The target was a DUF5318 family protein from Actinomadura: MWSRRLIVEYGLARRAALAELQSGHLTMADACDAHPYLLRAAKYHGEPTDERCPVCRRERLTHVTYVYGDELGRYAGRVKTTDELAEMAHEYGEFRVYVVEVCQSCAWNHLTVSYVLGHGEHPAASGDEPR

The starting binder was a nanobody: EVQLVESGGGLVRAGGSLRLSCAASLRRHNYDLYAIGWFRQDPGKEREFVAAIPLSDDSTSYPDSVKGRFTISKDNARNAVYLQMNNLKPEDTAVYYCAVVHLFDPYGADADYWGQGTQVTVSS

The two are predicted to dock like this:
């Protein structure tokens, strides 16, 4: 669990999007397009941050964390807290975590980081090729 | 901004293989929050999830009914997503759709963008 693997940082893409917004190549409507499910998750399950929204600057950003992976079954796409991720990392061999920043006021949204968690043991592969 | 065109359906005997293609492009600043999914549907039934691949990485997902037989892949240079279907069975007969889904809605409950579908028929 402690070790995050295959980390992807989205900071450069985030900076590019904000630069396009400032130059007028990206409209406010296109930048602030958070899906209603994401806004609901931010409101009821979001984890507050210290960073102010880079677009409206009126509210602090909220982080929403989603999990995804073949081993998760019906839990794929569910919102999780940091403590819940620790439990899942002991239960599942591999799954990916996505942390999204959301502004609940203007609907700005962007992926911040993604990474793999899990204990590294996978279910046995199907035995489709005998030797 | 979103284009989805399926192809590759047809008639095949049980045990055979078929490769579906989805020409898929998405132009959004937050495209990394999305995945391309394959779904299938029989008339009068609910749509069934078949496979998904995030746009940002290769973390593929499948239900047990197709795991080990179907493989989803993507080719970013061609803006294409593929579904390789091996060891096909009569119960795989359906109209197959590709869709743009959010990572937080992987079963496409609120997906706005769907292809028109391609028929796959598996004969015994």
């Amino acid at each position: 669990m402690w070790s995050r693997r295959l980390i992807v940082e989205y900071g450069l893409a985030r900076r590019a999007a904000l630069a396009e917004l400032q130059s007028g190549h990206l409209t406010m409507a296109d930048a602030c397009d958070a899906h209603p499910y994401l806004l609901r998750a931010a409101k009821y399950h979001g984890e507050p941050t210290d960073e102010r929204c880079p677009v409206c600057r009126r509210e602090r950003l909220t982080h929403v964390t989603y999990v995804y992976g073949d081993e998760l079954g019906r839990y794929a796409g569910r919102v999780k807290t940091t403590d819940e991720l620790a439990e899942m990392a002991h239960e599942y061999g591999e799954f990916r975590v996505y942390v999204v920043e959301v502004c609940q006021s203007c609907a700005w949204n962007h992926l911040t980081v993604s990474y793999v968690l899990g204990h590294g043991e996978h279910p046995a592969a199907s035995g489709d090729e005998p030797r | 901004e979103v284009q989805l065109v399926e192809s590759g359906g047809g008639l095949v005997r049980a045990g055979g293989s078929l490769r579906l293609s989805c020409a898929a492009s998405l132009r959004r600043h937050n495209y990394d929050l999305y995945a391309i999914g394959w779904f299938r549907q029989d008339p009068g039934k609910e749509r069934e999830f078949v496979a998904a691949i995030p746009l940002s990485d290769d973390s593929t997902s499948y239900p047990d009914s197709v795991k080990g037989r179907f493989t989803i892949s993507k080719d970013n240079a061609r803006n294409a997503v593929y579904l390789q279907m091996n060891n096909l069975k009569p119960e795989d007969t359906a109209v197959y759709y590709c869709a743009v889904v959010h990572l937080f809605d992987p079963y496409g409950a609120d997906a706005d963008y769907w292809g028109q579908g391609t028929q796959v028929t598996v004969s015994s």

Residues are numbered sequentially along each chain, without an antibody numbering scheme. Every structure and outcome here was computed, and nothing was measured in a lab.

The site centred on target strands carrying Y66, Y68, R96, Y98, V100 and L111, with Y37 and L38 on a helix and D33 and H35 on a loop. In the starting nanobody, CDR1 reached the target's A17, L26, D33 and L111, while CDR2 met its Y68, R96 and Y98. CDR3 covered the target's H35, Y37, L38 and Y66, and two framework residues held its D70.

## Mutant 1: H29Y and F104L

H29Y in CDR1 and F104L in CDR3 together came out far ahead of the starting design in the prediction. Tyrosine 29 still rested against target A17 and L26, but gave up histidine's contacts with A31 and W108 and its hydrogen bonds to the target backbone. Leucine 104 left target H35 while staying on Y37, L38 and Y66. Nearby, binder L103 reached target Y66, and binder D110 gained a hydrogen bond to target Y37.

The smaller leucine may have let CDR3 settle better, though neither mutation was tested alone. Both were carried forward.

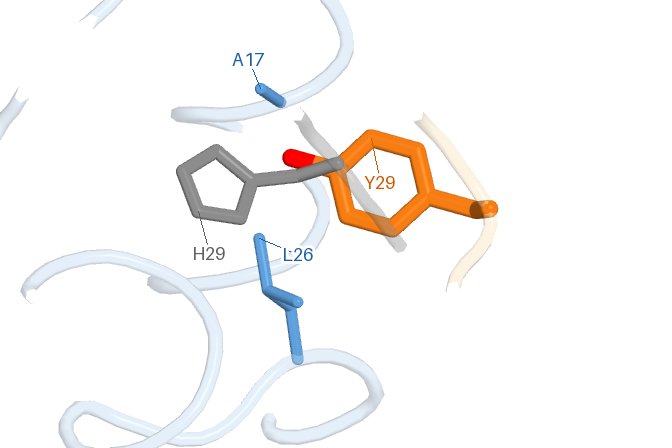
H29Y beside target A17 and L26, with the old binder laid onto the new pose (old side chain gray, new one orange, target residues blue). Only one of the repeated predictions is pictured each time, with dashes for its possible hydrogen bonds; the text follows the consensus of the predictions, so the two can differ.

## Mutant 2: L33W and S61D

Combining L33W in CDR1 with S61D in CDR2 was expected to hurt badly. Leucine had sat against target V100 and L111, and serine against target Y68, but the mutant could not be placed reliably. Tryptophan may have been too bulky for that hydrophobic patch, or aspartate may have been repelled by target D70. Both were dropped.

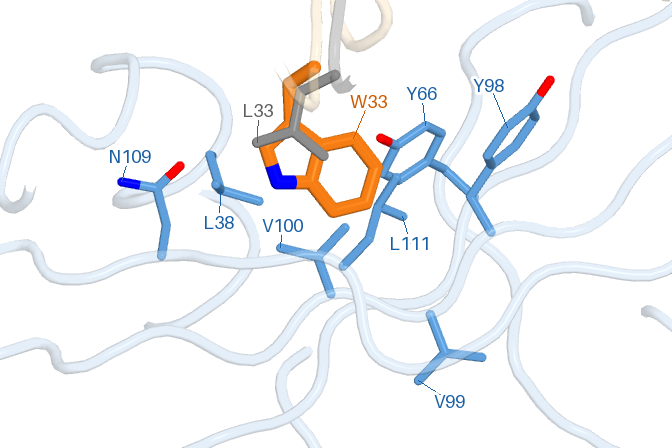
L33W, laid onto the earlier design's pose, among target residues including Y66, V100 and L111.

## Mutant 3: D57E and H102N

D57E in CDR2 and H102N in CDR3 fell far behind the best design so far in the prediction. Binder D57 had formed a salt bridge with target R96 and a hydrogen bond with target Y98, while binder H102 had leaned on target H35. No trustworthy pose emerged for the mutant. Glutamate keeps aspartate's charge but adds a carbon, which could have upset the polar geometry, although losing the histidine ring could equally have been responsible.

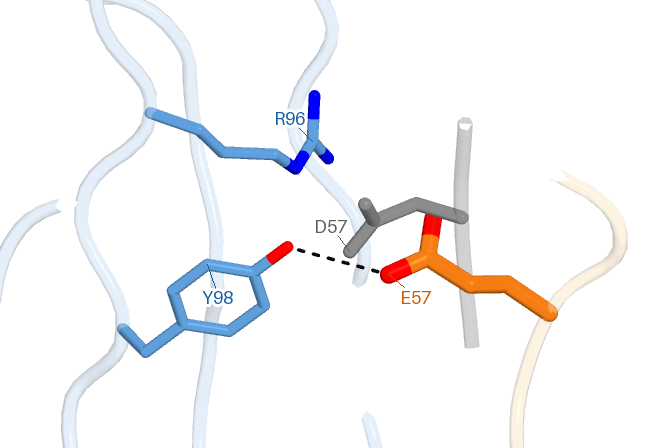
D57E with target R96 and Y98.

## Mutant 4: L104W and Y107L

Two CDR3 mutations, L104W and Y107L, were expected to hurt considerably. Tryptophan reached target H35 but lost L38, and leucine 107 had no stable contact where tyrosine had grazed target G73 and R74. Binder L103 also lost target Y66, and the hydrogen bond from binder D110 to target Y37 disappeared. Those contacts had arrived alongside leucine 104, suggesting that large rings there displaced the surrounding loop.

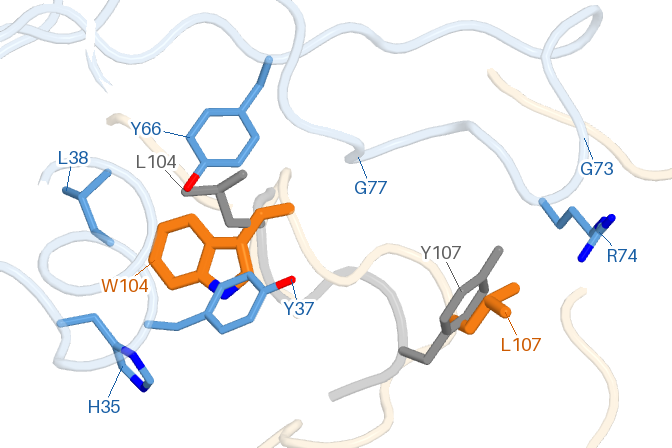
L104W and Y107L with target residues including H35, Y37, L38, Y66 and R74.

## Mutant 5: S59T and S61N

With S59T and S61N, both in CDR2, the nanobody came out ahead in the prediction. Serine 59 had only brushed target Y68, R96 and Y98, whereas threonine settled against Y68 and R96. Asparagine 61 kept serine's contact with target Y68. Threonine's extra methyl group plausibly filled a small gap, but the pairing left the credit undivided. This became the best design so far, carrying H29Y, S59T, S61N and F104L.

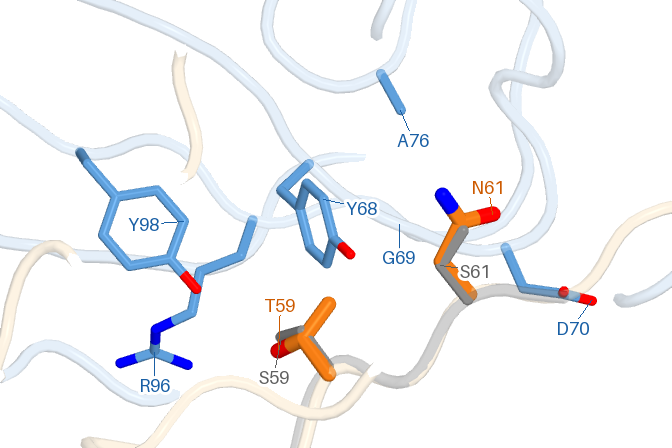
S59T and S61N with target residues including Y68, D70, R96 and Y98.

## Mutant 6: L103P and Y107V

The prediction put L103P and Y107V, both in CDR3, far behind. Leucine 103 had spanned the target tyrosines Y66, Y68 and Y98, and proline reached only Y66. Valine 107 found no lasting partner. Proline is shorter than leucine and restricts the backbone, so it may have uncovered aromatic surface and reshaped the loop. A new contact between binder L104 and target V79 did not make up the difference.

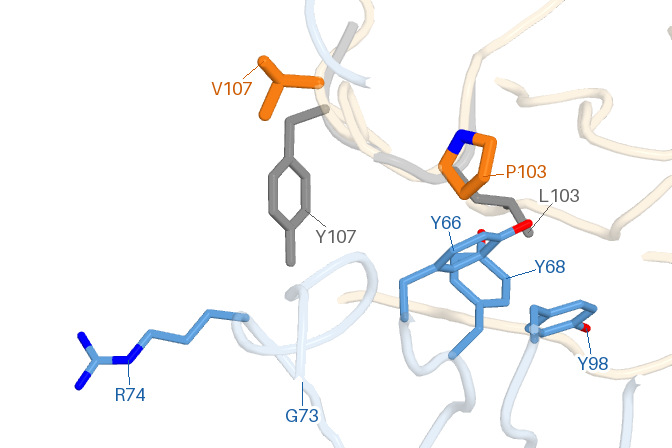
L103P and Y107V with target Y66, Y68, G73, R74 and Y98.

## Mutant 7: A52V and D110S

A52V in CDR2, paired with D110S in CDR3, was expected to hurt a great deal. Valine pressed against target Y68, which alanine had hardly reached, but binder N61 left that ring and hydrogen-bonded to the backbone of target G69. Serine 110 bonded to target H35, giving up aspartate's hydrogen bond and packing with Y37. The new contacts may simply have been worth less than those they replaced.

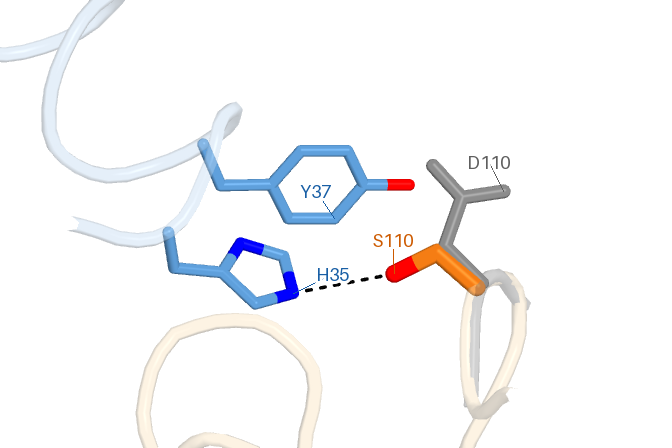
D110S with target H35 and Y37.

## Mutant 8: Y29H and L103M

Restoring the CDR1 histidine with Y29H while adding L103M in CDR3 left the prediction about level. Histidine recovered its contacts with target A31 and W108 and its hydrogen bonds to the target backbone. Methionine, long and flexible, touched the same target tyrosines as leucine.

The tie hinted that F104L had mattered more than H29Y in mutant 1, although opposing effects could have cancelled here. The best design so far kept Y29 and L103.

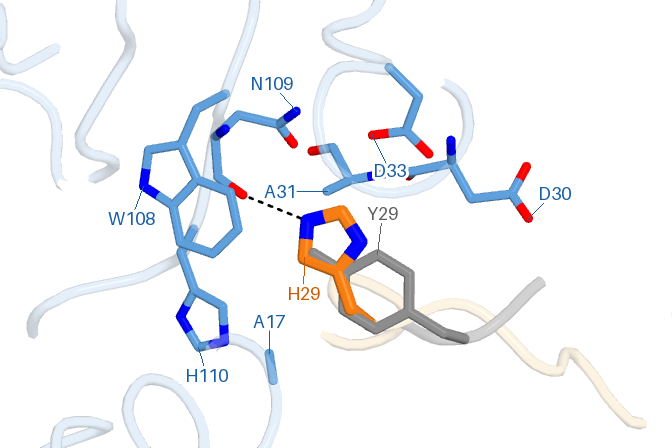
Y29H with target residues including A17, D30, A31, W108 and N109.

## Mutant 9: D57G and N61R

The CDR2 pair D57G and N61R came out behind in the prediction. Glycine, with no side chain, lost the salt bridge to target R96 and the hydrogen bond to Y98. Arginine 61 hydrogen-bonded to target Y68 and extended to G69 and A76, while binder S56 picked up target Y10 and Y98. These gains may have only partly repaid the loss of the aspartate.

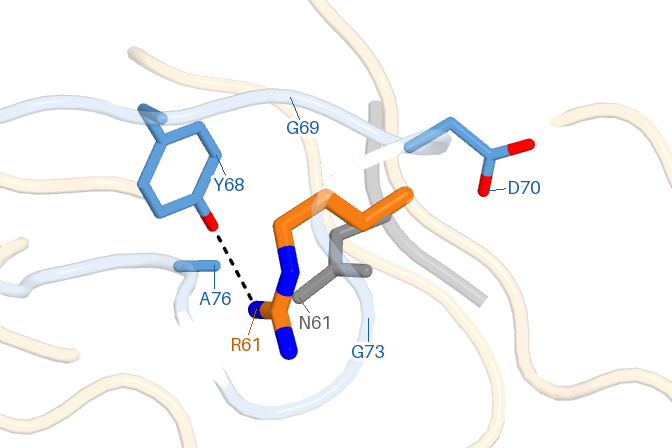
N61R with target Y68, G69, D70, G73 and A76.

## Mutant 10: N30D and L33M

In CDR1, N30D and L33M were expected to hurt. Position 30 still only skimmed target H110, and methionine lay against target V100 and L111 as leucine had. The contacts did not explain the setback, though the added charge or methionine's flexibility could have carried a cost.

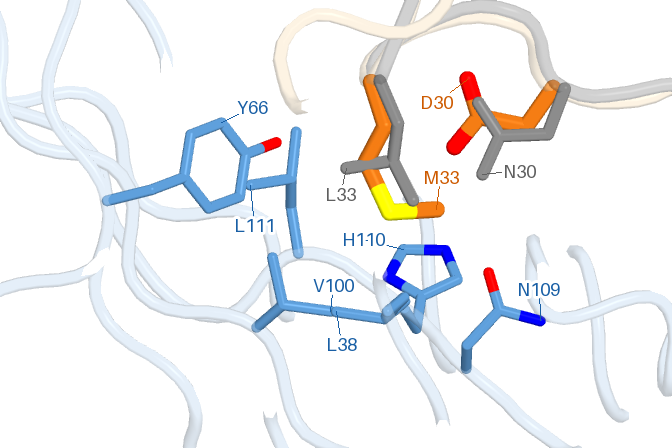
N30D and L33M with target residues including V100, N109, H110 and L111.

## Mutant 11: T60R and H102T

T60R in CDR2 and H102T in CDR3 landed far behind in the prediction. Position 60 kept its backbone-to-backbone hydrogen bond with target D70, and threonine 102 still touched target H35. Binder T59 slipped off target R96, while new contacts appeared elsewhere, including binder L33 against target Y66. Little in this accounted for so large a drop. One possibility is that threonine substituted poorly for a flat ring beside target H35.

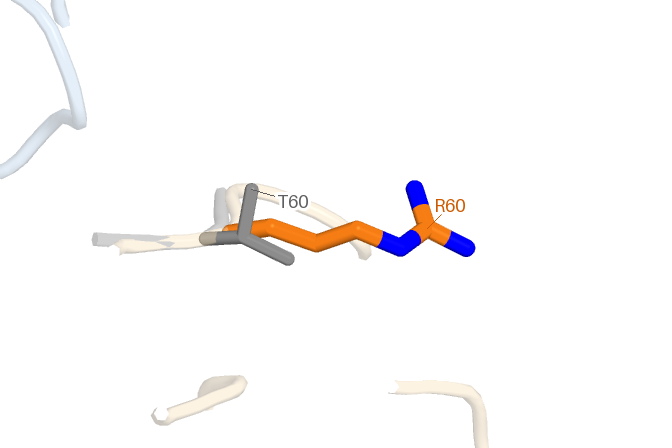
T60R, with no target residue close enough to be drawn.

## Mutant 12: D32L and T59W

Introducing D32L in CDR1 and T59W in CDR2 was expected to hurt severely. Leucine 32 kept aspartate's contact with target L111. Tryptophan 59 stayed on target R96 but left Y68 for E94 and V116, and the salt bridge between binder K67 and target D70 broke. A space that accommodated serine or threonine may have been unable to take tryptophan without shifting the nanobody.

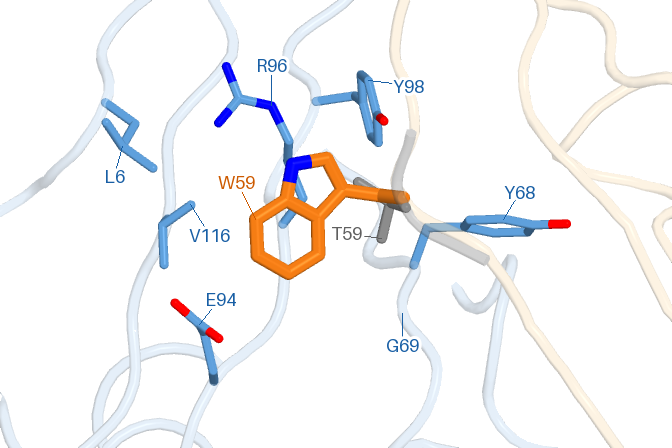
T59W with target residues including Y68, E94, R96 and V116.

## Mutant 13: Y29M and P106T

Y29M in CDR1 and P106T in CDR3 trailed far behind in the prediction. Methionine abandoned target A17 and L26 and only grazed D33, which lost its salt bridge to binder R28. Threonine 106 engaged more than proline had, lying against target Y68 and bonding to the backbone of A76. Since both histidine and tyrosine had held target A17 and L26, a ring at position 29 may have helped seat CDR1, though removing proline could also have loosened CDR3.

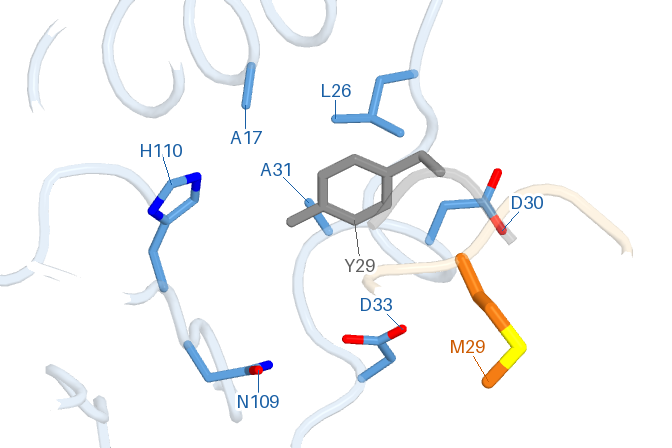
Y29M with target residues including A17, L26 and D33.

## Mutant 14: L103V and L104M

The neighbouring CDR3 mutations L103V and L104M were expected to hurt substantially. Methionine 104 retained target Y37, L38 and Y66. Valine 103 kept target Y66 but lost Y68 and Y98, just as proline had. Leucine and methionine at 103 had each spanned these tyrosines, so the position appeared to need reach as well as hydrophobicity.

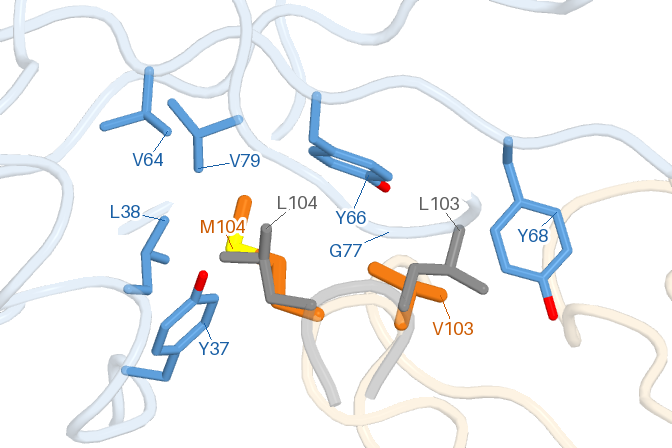
L103V and L104M with target residues including Y37, L38, Y66 and Y68.

## Mutant 15: P106F and Y107Q

With P106F and Y107Q in CDR3, the mutant came out far behind in the prediction. Both positions gained contact: phenylalanine lay against target Y68, A76 and G77, and glutamine hydrogen-bonded to the backbone of target G73 and A76. However, binder D57 lost its packing against target Y98, binder T59 left target R96, and binder T60 lost its backbone bond to target D70. A closer fit in CDR3 may have pulled CDR2 out of place.

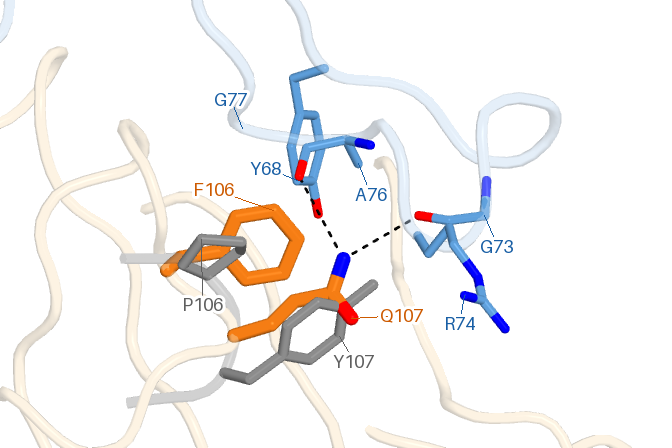
P106F and Y107Q with target Y68, G73, R74, A76 and G77.

## Mutant 16: P54V and T60K

P54V and T60K, both in CDR2, made little difference to the prediction and were not kept. Valine took proline's place against target Y68, and lysine preserved the bond to target D70, which used only backbone atoms. Tolerance of a long, positive side chain at 60 pointed toward H102T as the problem in mutant 11, without proving it.

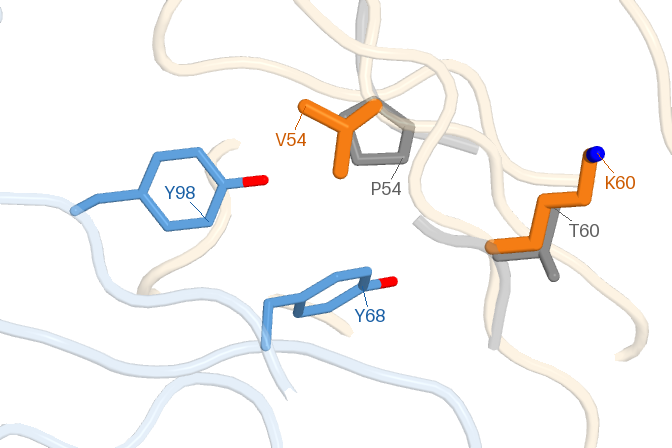
P54V and T60K with target Y68 and Y98.

## What the target favored

The best design overall was mutant 5, whose H29Y, S59T, S61N and F104L put it far ahead of the start in the prediction, with a confidently modelled interface.

Its sequence was: EVQLVESGGGLVRAGGSLRLSCAASLRRYNYDLYAIGWFRQDPGKEREFVAAIPLSDDTTNYPDSVKGRFTISKDNARNAVYLQMNNLKPEDTAVYYCAVVHLLDPYGADADYWGQGTQVTVSS

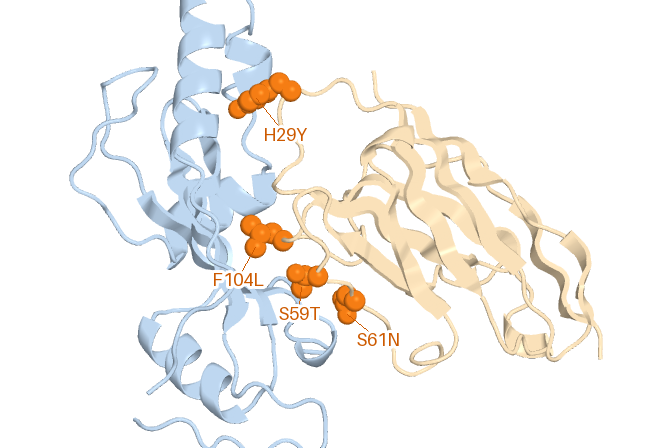
The final complex, with the target pale blue, the binder pale orange and the side chains that differ from the start as orange spheres.

Because mutations came in pairs, preferences at single positions remained inferences. The predictions favored medium-sized aliphatic side chains at the centre of the interface: leucine or methionine at binder position 103 across target Y66, Y68 and Y98, leucine at 104 against target Y37, L38 and Y66, and leucine at 33 against target V100 and L111.

Around that core, they favored tyrosine or histidine at 29 against target A17 and L26, histidine at 102 beside target H35, and the compact, polar T59 and N61 along target Y68. Charged binder residues secured the edges, with D57 meeting target R96 and Y98, D110 meeting target Y37, R28 meeting target D33, and K67 meeting target D70.

The predictions went against designs with tryptophan at 33, 59 or 104, shorter side chains at 103, or replacements for binder D57, H102 or D110. Every mutant that changed binder P106 or Y107 also fell far behind, despite their light contacts, perhaps because they shaped CDR3. Above all, the predictions favored modest adjustments that kept CDR2 and CDR3 seated together on the target's tyrosines.